Q: How does the starting nanobody sit on its target, the FKBP-type PPIase domain of Bacillus mycoides trigger factor?

Target: GDTAVIDFEGFVDGEAFEGGKGENYSLAIGSGTFIPGFEEQVIGLKSGDSKEVEVSFPEEYHAAELAGKPATFKVTIHEIKTKELP

Starting nanobody: EVQLLESGGGEVQPGGSLRLSCAASGFTIDNDEMSWYRQAPGKQREWVSTIMPFGGTYYAESVKGRFTISRDNAKNTLYLQMSSLRAEDTAVYYCAKARRIFGSGKESDIDYWGQGTLVTVKP

Structure prediction before any mutation:
């Protein structure tokens, strides 16, 4: 799969939450290394695109202030790295 | 190969302090969700603290205000600063690397565990 290099900032109840902002994070599409529902919403975006991605934290999430809550991630795509082919 | 090596455990009096270290190799800790867990004798392993990529920190209620998780990216090392230690903090402490970030936070999401370091708080 492709790798997207992204900036993201997460919001719960309209407020940015601690640890929810990252820059130049490498997300391997299809890897499942990010919150469920996130990868599907960035498929098809290109370098320079931005999107507000809507997901929910799992109810069992250990940070009680986030658990079970809907979140919005403001995402900007810096780069899509395509898997090298022979 | 991913490896996590804990150190810094030992014996301490109630009210004392210790700093645990977890040296990581095979990956860069600033890209992953890293956690501390602990297991007291005869009990299930329980979550203690988590640090997110880029800095957010979270704590179990039993340790809030007493423990601080941090990392040193240059040394690729995770830390747990423990203060105001109590007898109930006695446990083997484990460093853990999650498979995903913002996941369930459950042990089933942990890819790799360290071997553990024993902390004993004398009664």
């Amino acid at each position: 799969g492709d790798t997207a290099v992204i900036d993201f900032e997460g919001f719960v109840d309209g407020e940015a939450f601690e640890g929810g902002k990252g820059e130049n994070y490498s997300l391997a599409i299809g890897s499942g290394t990010f919150i469920p529902g996130f990868e599907e919403q960035v498929i098809g975006l290109k370098s320079g695109d931005s999107k507000e991605v809507e997901v929910s934290f799992p109810e069992e999430y250990h940070a009680a202030e986030l658990a079970g809550k809907p979140a919005t991630f403001k995402v900007t795509i810096h780069e899509i790295k395509t898997k090298e082919l022979p | 190969e991913v490896q996590l090596l804990e150190s810094g455990g030992g014996e301490v009096q109630p009210g004392g302090s210790l700093r645990l270290s977890c040296a990581a190799s095979g990956f860069t800790i600033d890209n992953d969700e890293m956690s501390w867990y602990r297991q007291a004798p005869g009990k299930q392993r329980e979550w203690v603290s988590t640090i997110m990529p880029f800095g957010g920190t979270y704590y179990a209620e039993s340790v809030k205000g007493r423990f601080t998780i941090s990392r040193d990216n240059a040394k690729n090392t995770l830390y747990l600063q423990m203060s105001s230690l109590r007898a109930e903090d006695t446990a083997v402490y484990y460093c853990a690397k999650a498979r995903r970030i913002f996941g369930s936070g459950k042990e089933s999401d942990i890819d790799y565990w360290g071997q553990g370091t024993l902390v004993t708080v004398k009664p």

A: Every structure and outcome here is computed, not measured. Numbering is sequential along each chain, without an antibody scheme.

In CDR3, F102 nestles among target F8, F34, I35, F57 and F73, while I101 pairs its backbone with target T33 and I35. In CDR2, F54 lies against target F8, G22 and Y25. Binder W47 and T50 meet target H62.

Q: What do the binder mutations P53T and G105H do to the strength of the complex?

A: P53 in CDR2 has no stable contact, and G105 in CDR3 grazes target Y61 and H62. Nothing notable is predicted, so the start remains the baseline. H105 rests on target H62, but binder T50 loses its hydrogen bond there, perhaps offsetting the gain.

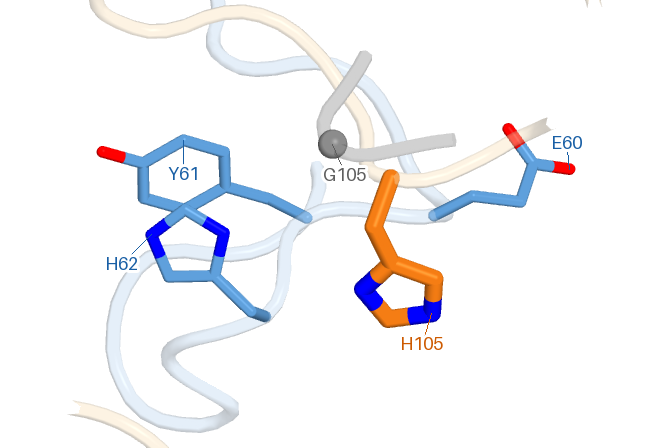
G105H beside target E60, Y61 and H62, with the old side chain gray, the new one orange and target residues blue. These views use one predicted model apiece and draw its polar contacts as dashes; the text counts only contacts that most of the models share.

Q: Give me a call on E33L with S104E: keep, cut, or indifferent?

A: E33 in CDR1 and S104 in CDR3 both brush target Y61 and H62, and S104 also skims target P58 and E60. Indifferent; predicted binding is flat. Both replacements touch the target only lightly, which may be why.

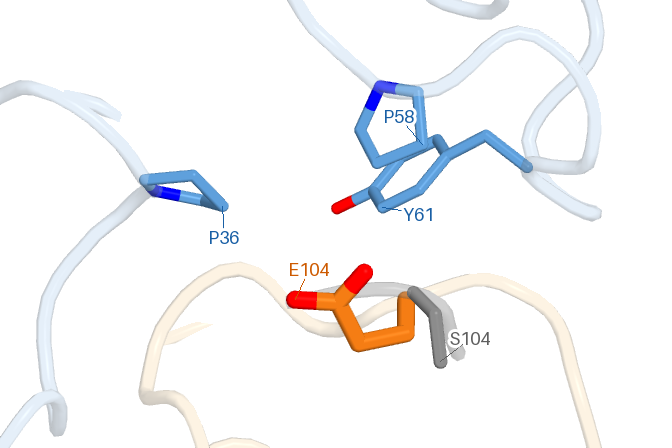
S104E with target P36, P58 and Y61.

Q: What's the binding outcome of F54K with S104F?

A: F54 covers target F8, G22 and Y25, while S104 is peripheral. No meaningful shift is predicted. K54 retains only target G22, but F104 settles against target Y61, H62 and A63. One new aromatic contact may compensate for losing another.

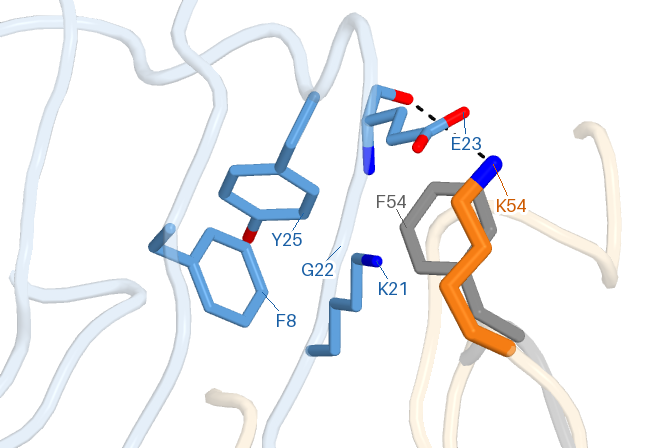
F54K with target F8, K21, G22, E23 and Y25.

Q: Does binding rise after I101L and S104I?

A: The I101 side chain meets target Y25 and F34, and S104 makes only glancing contacts. No, it stays flat in the prediction, leaving the baseline unchanged. L101 preserves those contacts and the backbone pairing, as suits a similar hydrophobic residue, and I104 stays peripheral.

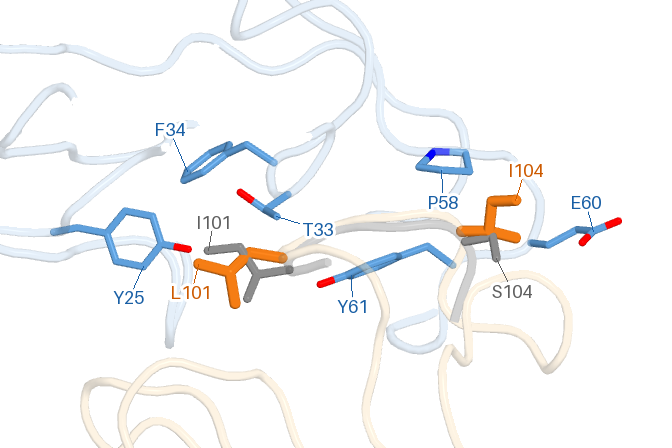
I101L and S104I with target Y25, T33, F34, P58, E60 and Y61.

Q: What do E33D and G105T do to the complex?

A: Both old residues skim target Y61 and H62. The pair is predicted to strengthen it, and this variant becomes the baseline. T105 lies against both target rings and forms a backbone hydrogen bond with target E60, while D33 stays marginal. Better anchoring of CDR3 is a plausible reason, though neither mutation is tested alone.

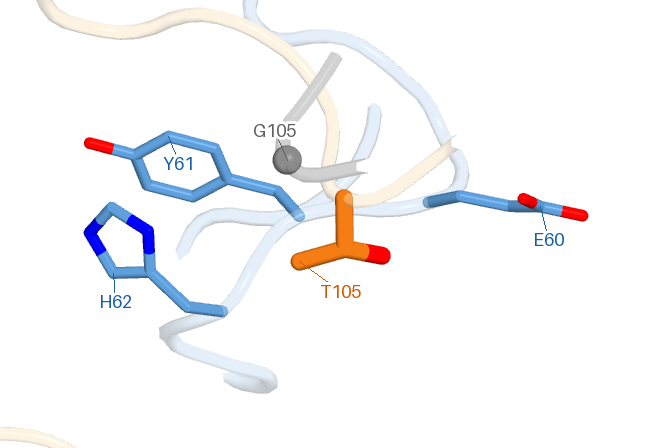
G105T with target E60, Y61 and H62.

Q: Keep, cut, or indifferent on M52V, G55D and S104T?

A: In CDR2, M52 contacts target H62 and G55 grazes target G19; S104 now rests on target P58 and E60. Cut; predicted binding worsens. V52 trades target H62 for G19, and binder T105 loses its backbone bond, although K106 gains a salt bridge to target E60. Placing acidic D55 near target E18 may also cost something.

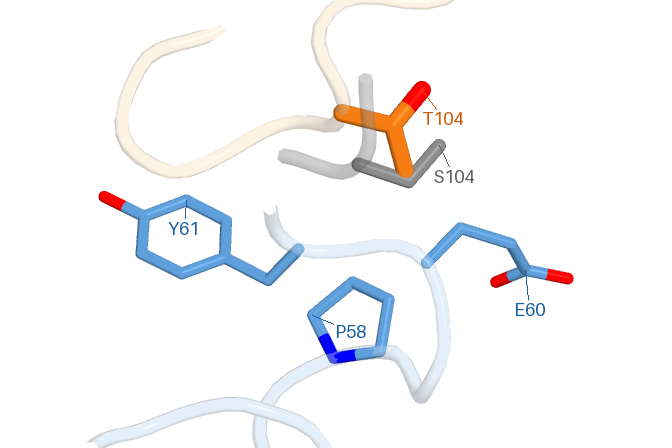
S104T with target P58, E60 and Y61.

Q: What's the outcome of M52L with F102G?

A: M52 touches target H62, and F102 fills the target's aromatic pocket. A large reduction in binding is predicted. No reliable arrangement of the complex emerges, so there are no new contacts to read. Glycine would leave the pocket empty, the likeliest cause, though M52L may contribute.

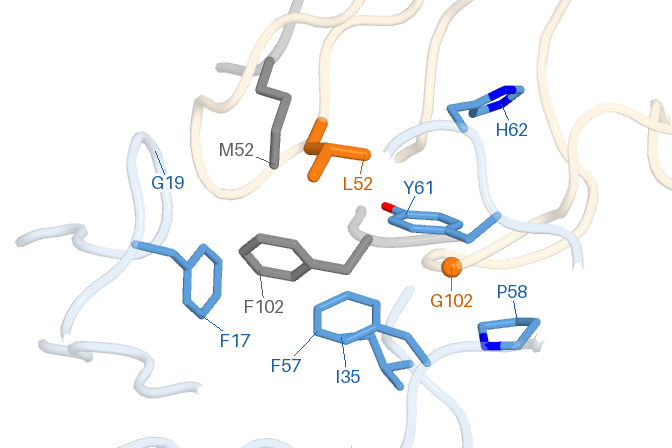
F102G and M52L with target F17, G19, I35, F57, P58, Y61 and H62.

Q: Does binding rise with N31D, D32N and F102Y?

A: In CDR1, N31 touches target Y25 and D32 has no lasting contact; F102 occupies the pocket. Yes, predicted binding rises, and all three carry forward. Y102 keeps most of the pocket contacts and hydrogen-bonds to the backbone of target G19, while neither CDR1 residue holds a contact. This suggests the pocket suits a ring with a polar tip, though that mutation isn't isolated.

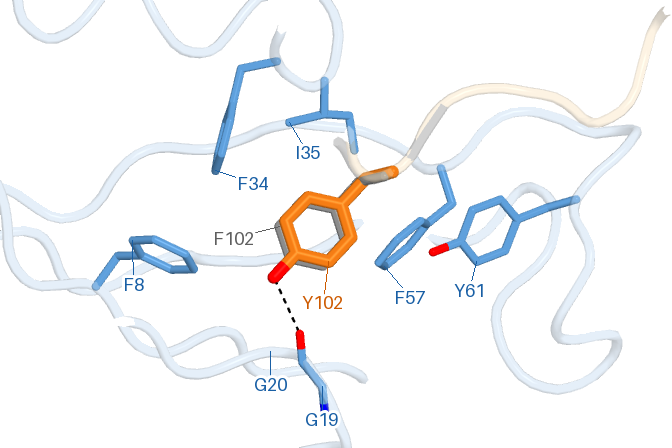
F102Y with target F8, G19, G20, F34, I35, F57 and Y61.

Q: How do A98P and R99E affect the strength of the complex?

A: At the start of CDR3, A98 makes no stable contact and R99 brushes target G32 and T33. They are predicted to strengthen it, and both join the baseline. The contacts are unchanged and don't explain the gain. Proline might restrain the loop in a useful shape.

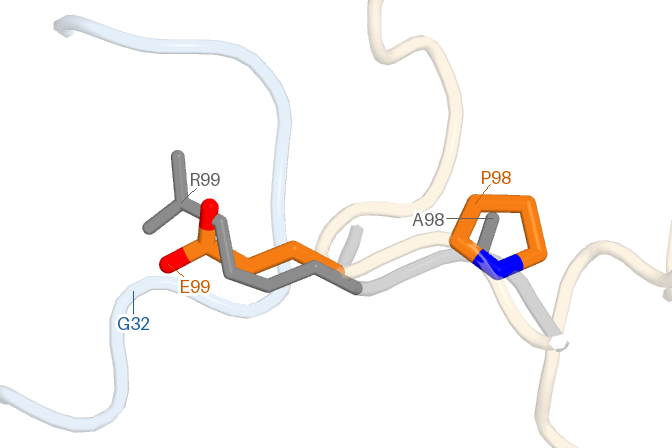
R99E and A98P with target G32.

Q: Your call on F54P with S104T?

A: F54 lies across target F8, G19, G22 and Y25, and S104 meets target P58. Cut; predicted binding worsens sharply. P54 reaches only target K21, while T104 adds target E60. Losing the aromatic ring and constraining the CDR2 backbone could both hurt, but S104T also appears in an earlier losing variant.

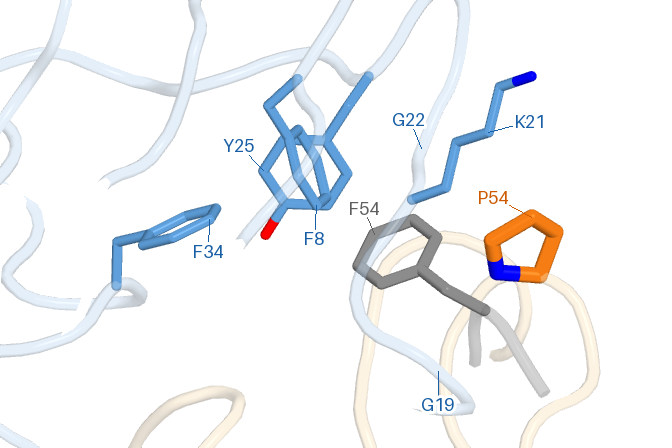
F54P with target F8, G19, K21, G22, Y25 and F34.

Q: What's the binding outcome of D31S, Y58R and G103A?

A: Y58 in CDR2 hydrogen-bonds to the target's E18 backbone and contacts its H62 and A63. D31 grazes target Y25, and G103 in CDR3 grazes target P58 and Y61. A large reduction is predicted. R58 swaps the hydrogen bond for a salt bridge to target E65, and binder I101 loses its bond to target I35. The swap may be poor, or CDR3 may need glycine's flexibility.

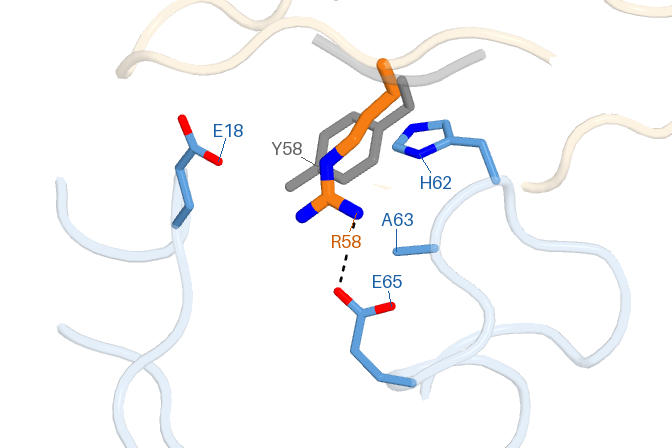
Y58R with target E18, H62, A63 and E65.

Q: Determine whether binding rises after R100N and S104N.

A: R100 in CDR3 stretches along target G32, T33, F34 and P36, hydrogen-bonding to the F34 backbone; S104 touches target P58. No, predicted binding falls steeply. N100 reaches only target T33 and F34, without the bond, and N104 leaves target P58. Asparagine may be too short to span this target loop.

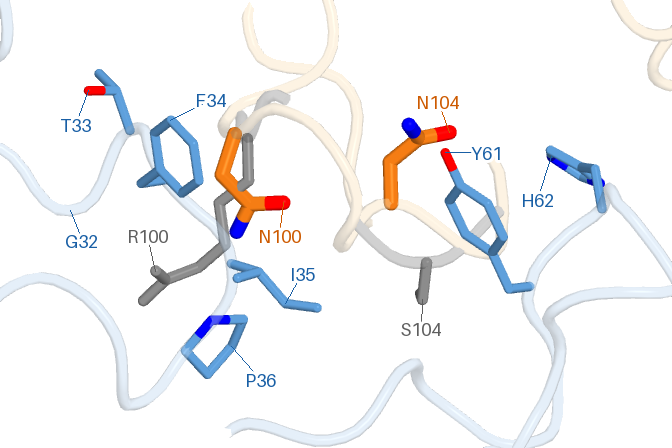
R100N and S104N with target G32, T33, F34, I35, P36, Y61 and H62.

Q: What do R100Y and I101T do to the complex?

A: R100 follows that same loop, and I101 contacts target Y25 and F34. They greatly weaken it in the prediction. Y100 covers the loop but lacks the hydrogen bond, while T101 keeps the backbone pairing but loses target Y25. Either arginine's bond or isoleucine's hydrophobic bulk could be what is missing.

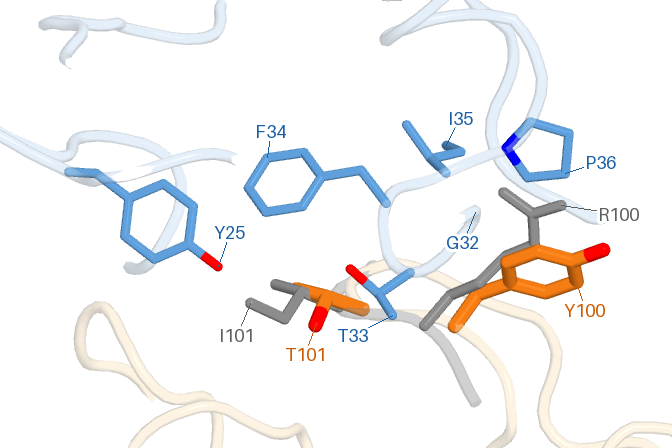
R100Y and I101T with target Y25, G32, T33, F34, I35 and P36.

Q: Keep, cut, or indifferent on M52N with I101Y?

A: M52 meets target H62, and I101 pairs with target T33 and I35. Cut; predicted binding is far worse. N52 leaves target H62 to bond with the G19 backbone. Y101 loses the bond to target I35, and neighboring binder R100 loses contacts too, so the larger ring may distort the loop's fit.

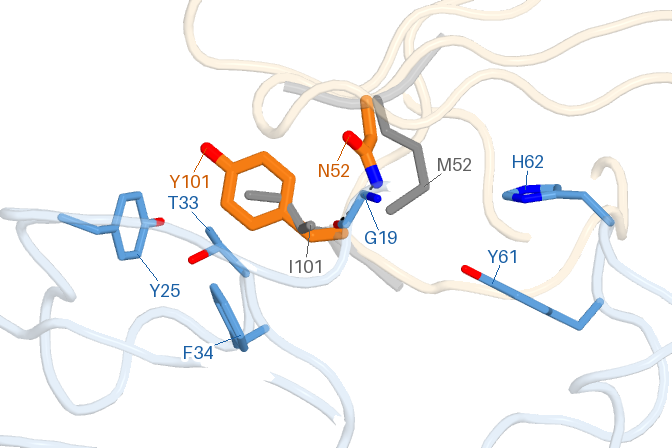
I101Y and M52N with target G19, Y25, T33, F34, Y61 and H62.

Q: What's the outcome of T50Q and G56N, both in CDR2?

A: T50 sits against target H62, and G56 skims target E18. A reduction in binding is predicted. N56 gains contact with target E18 and G19, but Q50 only brushes target H62 and binder M52 loses it. Loosening the hold on that histidine may outweigh the gain.

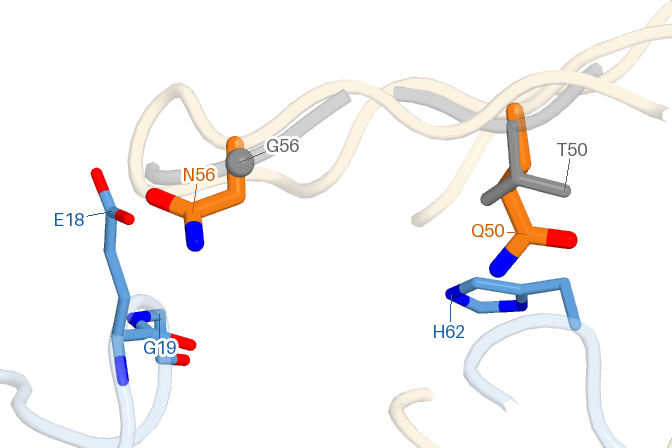
G56N and T50Q with target E18, G19 and H62.

Q: Does binding rise after D33S and G55A?

A: D33 lightly touches target H62, as G55 does target E18 and G19. No, it is predicted to fall. S33 has no stable contact and A55 stays marginal, while binder R100 and I101 each lose a hydrogen bond. The effect looks indirect, possibly because CDR2 favors glycine at 55.

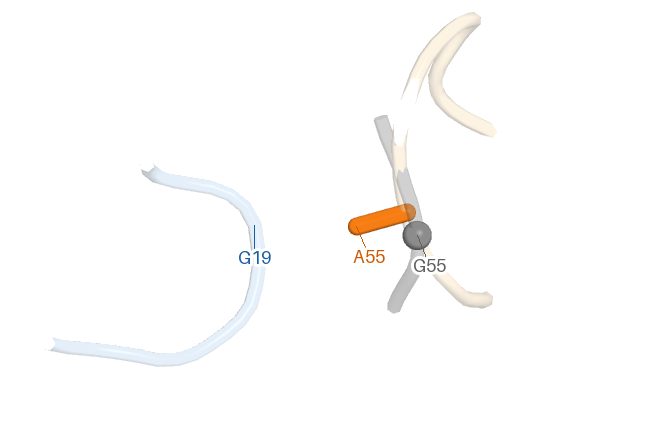
G55A with target G19.

Q: What do M52E and P53A do to the strength of the complex?

A: M52 leans on target H62, and P53 has no lasting contact. They are predicted to strengthen it, giving a new baseline. E52 keeps the contact with target H62 and adds a hydrogen bond, while A53 stays uninvolved. A carboxylate is a good partner for histidine, although removing proline might also help the loop settle.

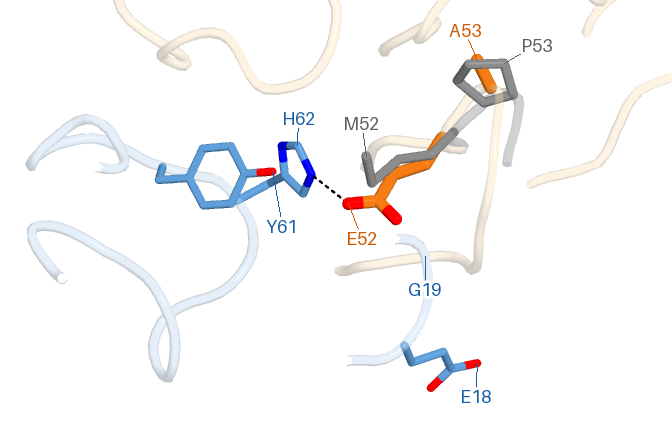
M52E and P53A with target E18, G19, Y61 and H62.

Q: Give me a call on F54I with I101L.

A: F54 covers target F8, G22 and Y25, and I101 meets target Y25 and F34. Cut; predicted binding worsens greatly. I54 keeps target F8 and gains G19 but loses G22 and Y25, and binder R100 loses its hydrogen bond. L101 preserves its contacts, as before, so suspicion falls on F54I. Lysine is tolerated there earlier, but alongside S104F and on a different baseline.

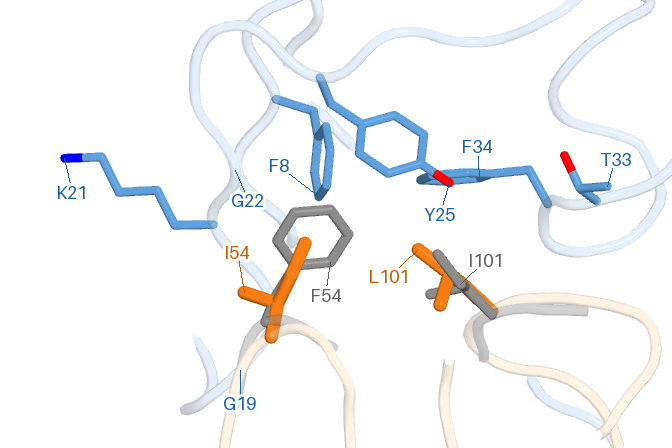
I101L and F54I with target F8, G19, K21, G22, Y25, T33 and F34.

Q: Which design comes out best?

A: The one carrying N31D, D32N, E33D, M52E, P53A, A98P, R99E, F102Y and G105T. It is predicted to bind far better than the start, with moderate confidence in the modelled interface.

Final design: EVQLLESGGGEVQPGGSLRLSCAASGFTIDDNDMSWYRQAPGKQREWVSTIEAFGGTYYAESVKGRFTISRDNAKNTLYLQMSSLRAEDTAVYYCAKPERIYGSTKESDIDYWGQGTLVTVKP

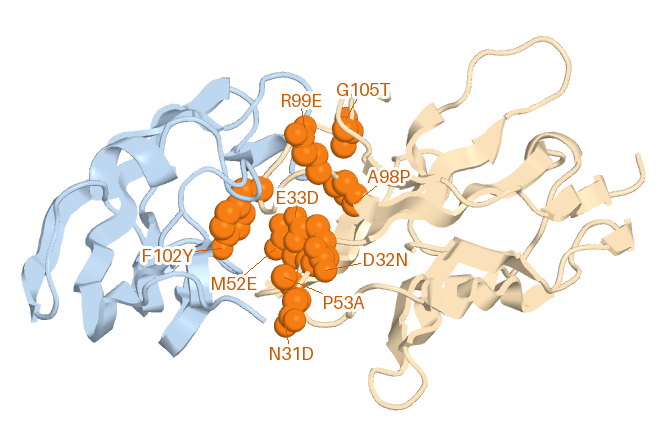
The whole final complex, with the target pale blue, the binder pale orange and side chains that differ from the start as orange spheres.

Q: So what does this target want from a binder?

A: The predictions favor an interface centered on CDR3: tyrosine at 102 in the aromatic pocket, an aliphatic residue at 101 against target Y25 and F34, and arginine at 100 bonding to the target backbone. Around that core, they favor phenylalanine at 54 over target F8 and Y25, and threonine at 105 pairing with target E60. Target H62 is best surrounded by binder W47, T50, E52 and Y58. Binder P98 and E99 help as a pair despite little contact, and position 104 tolerates several side chains on the starting design.

Because the mutations come in groups, individual blame is an inference. Still, the predictions favor avoiding an emptied pocket, a polar or bulky aromatic residue at 101, proline or isoleucine at 54, and replacements for binder R100 or the loop glycines at 55, 56 and 103.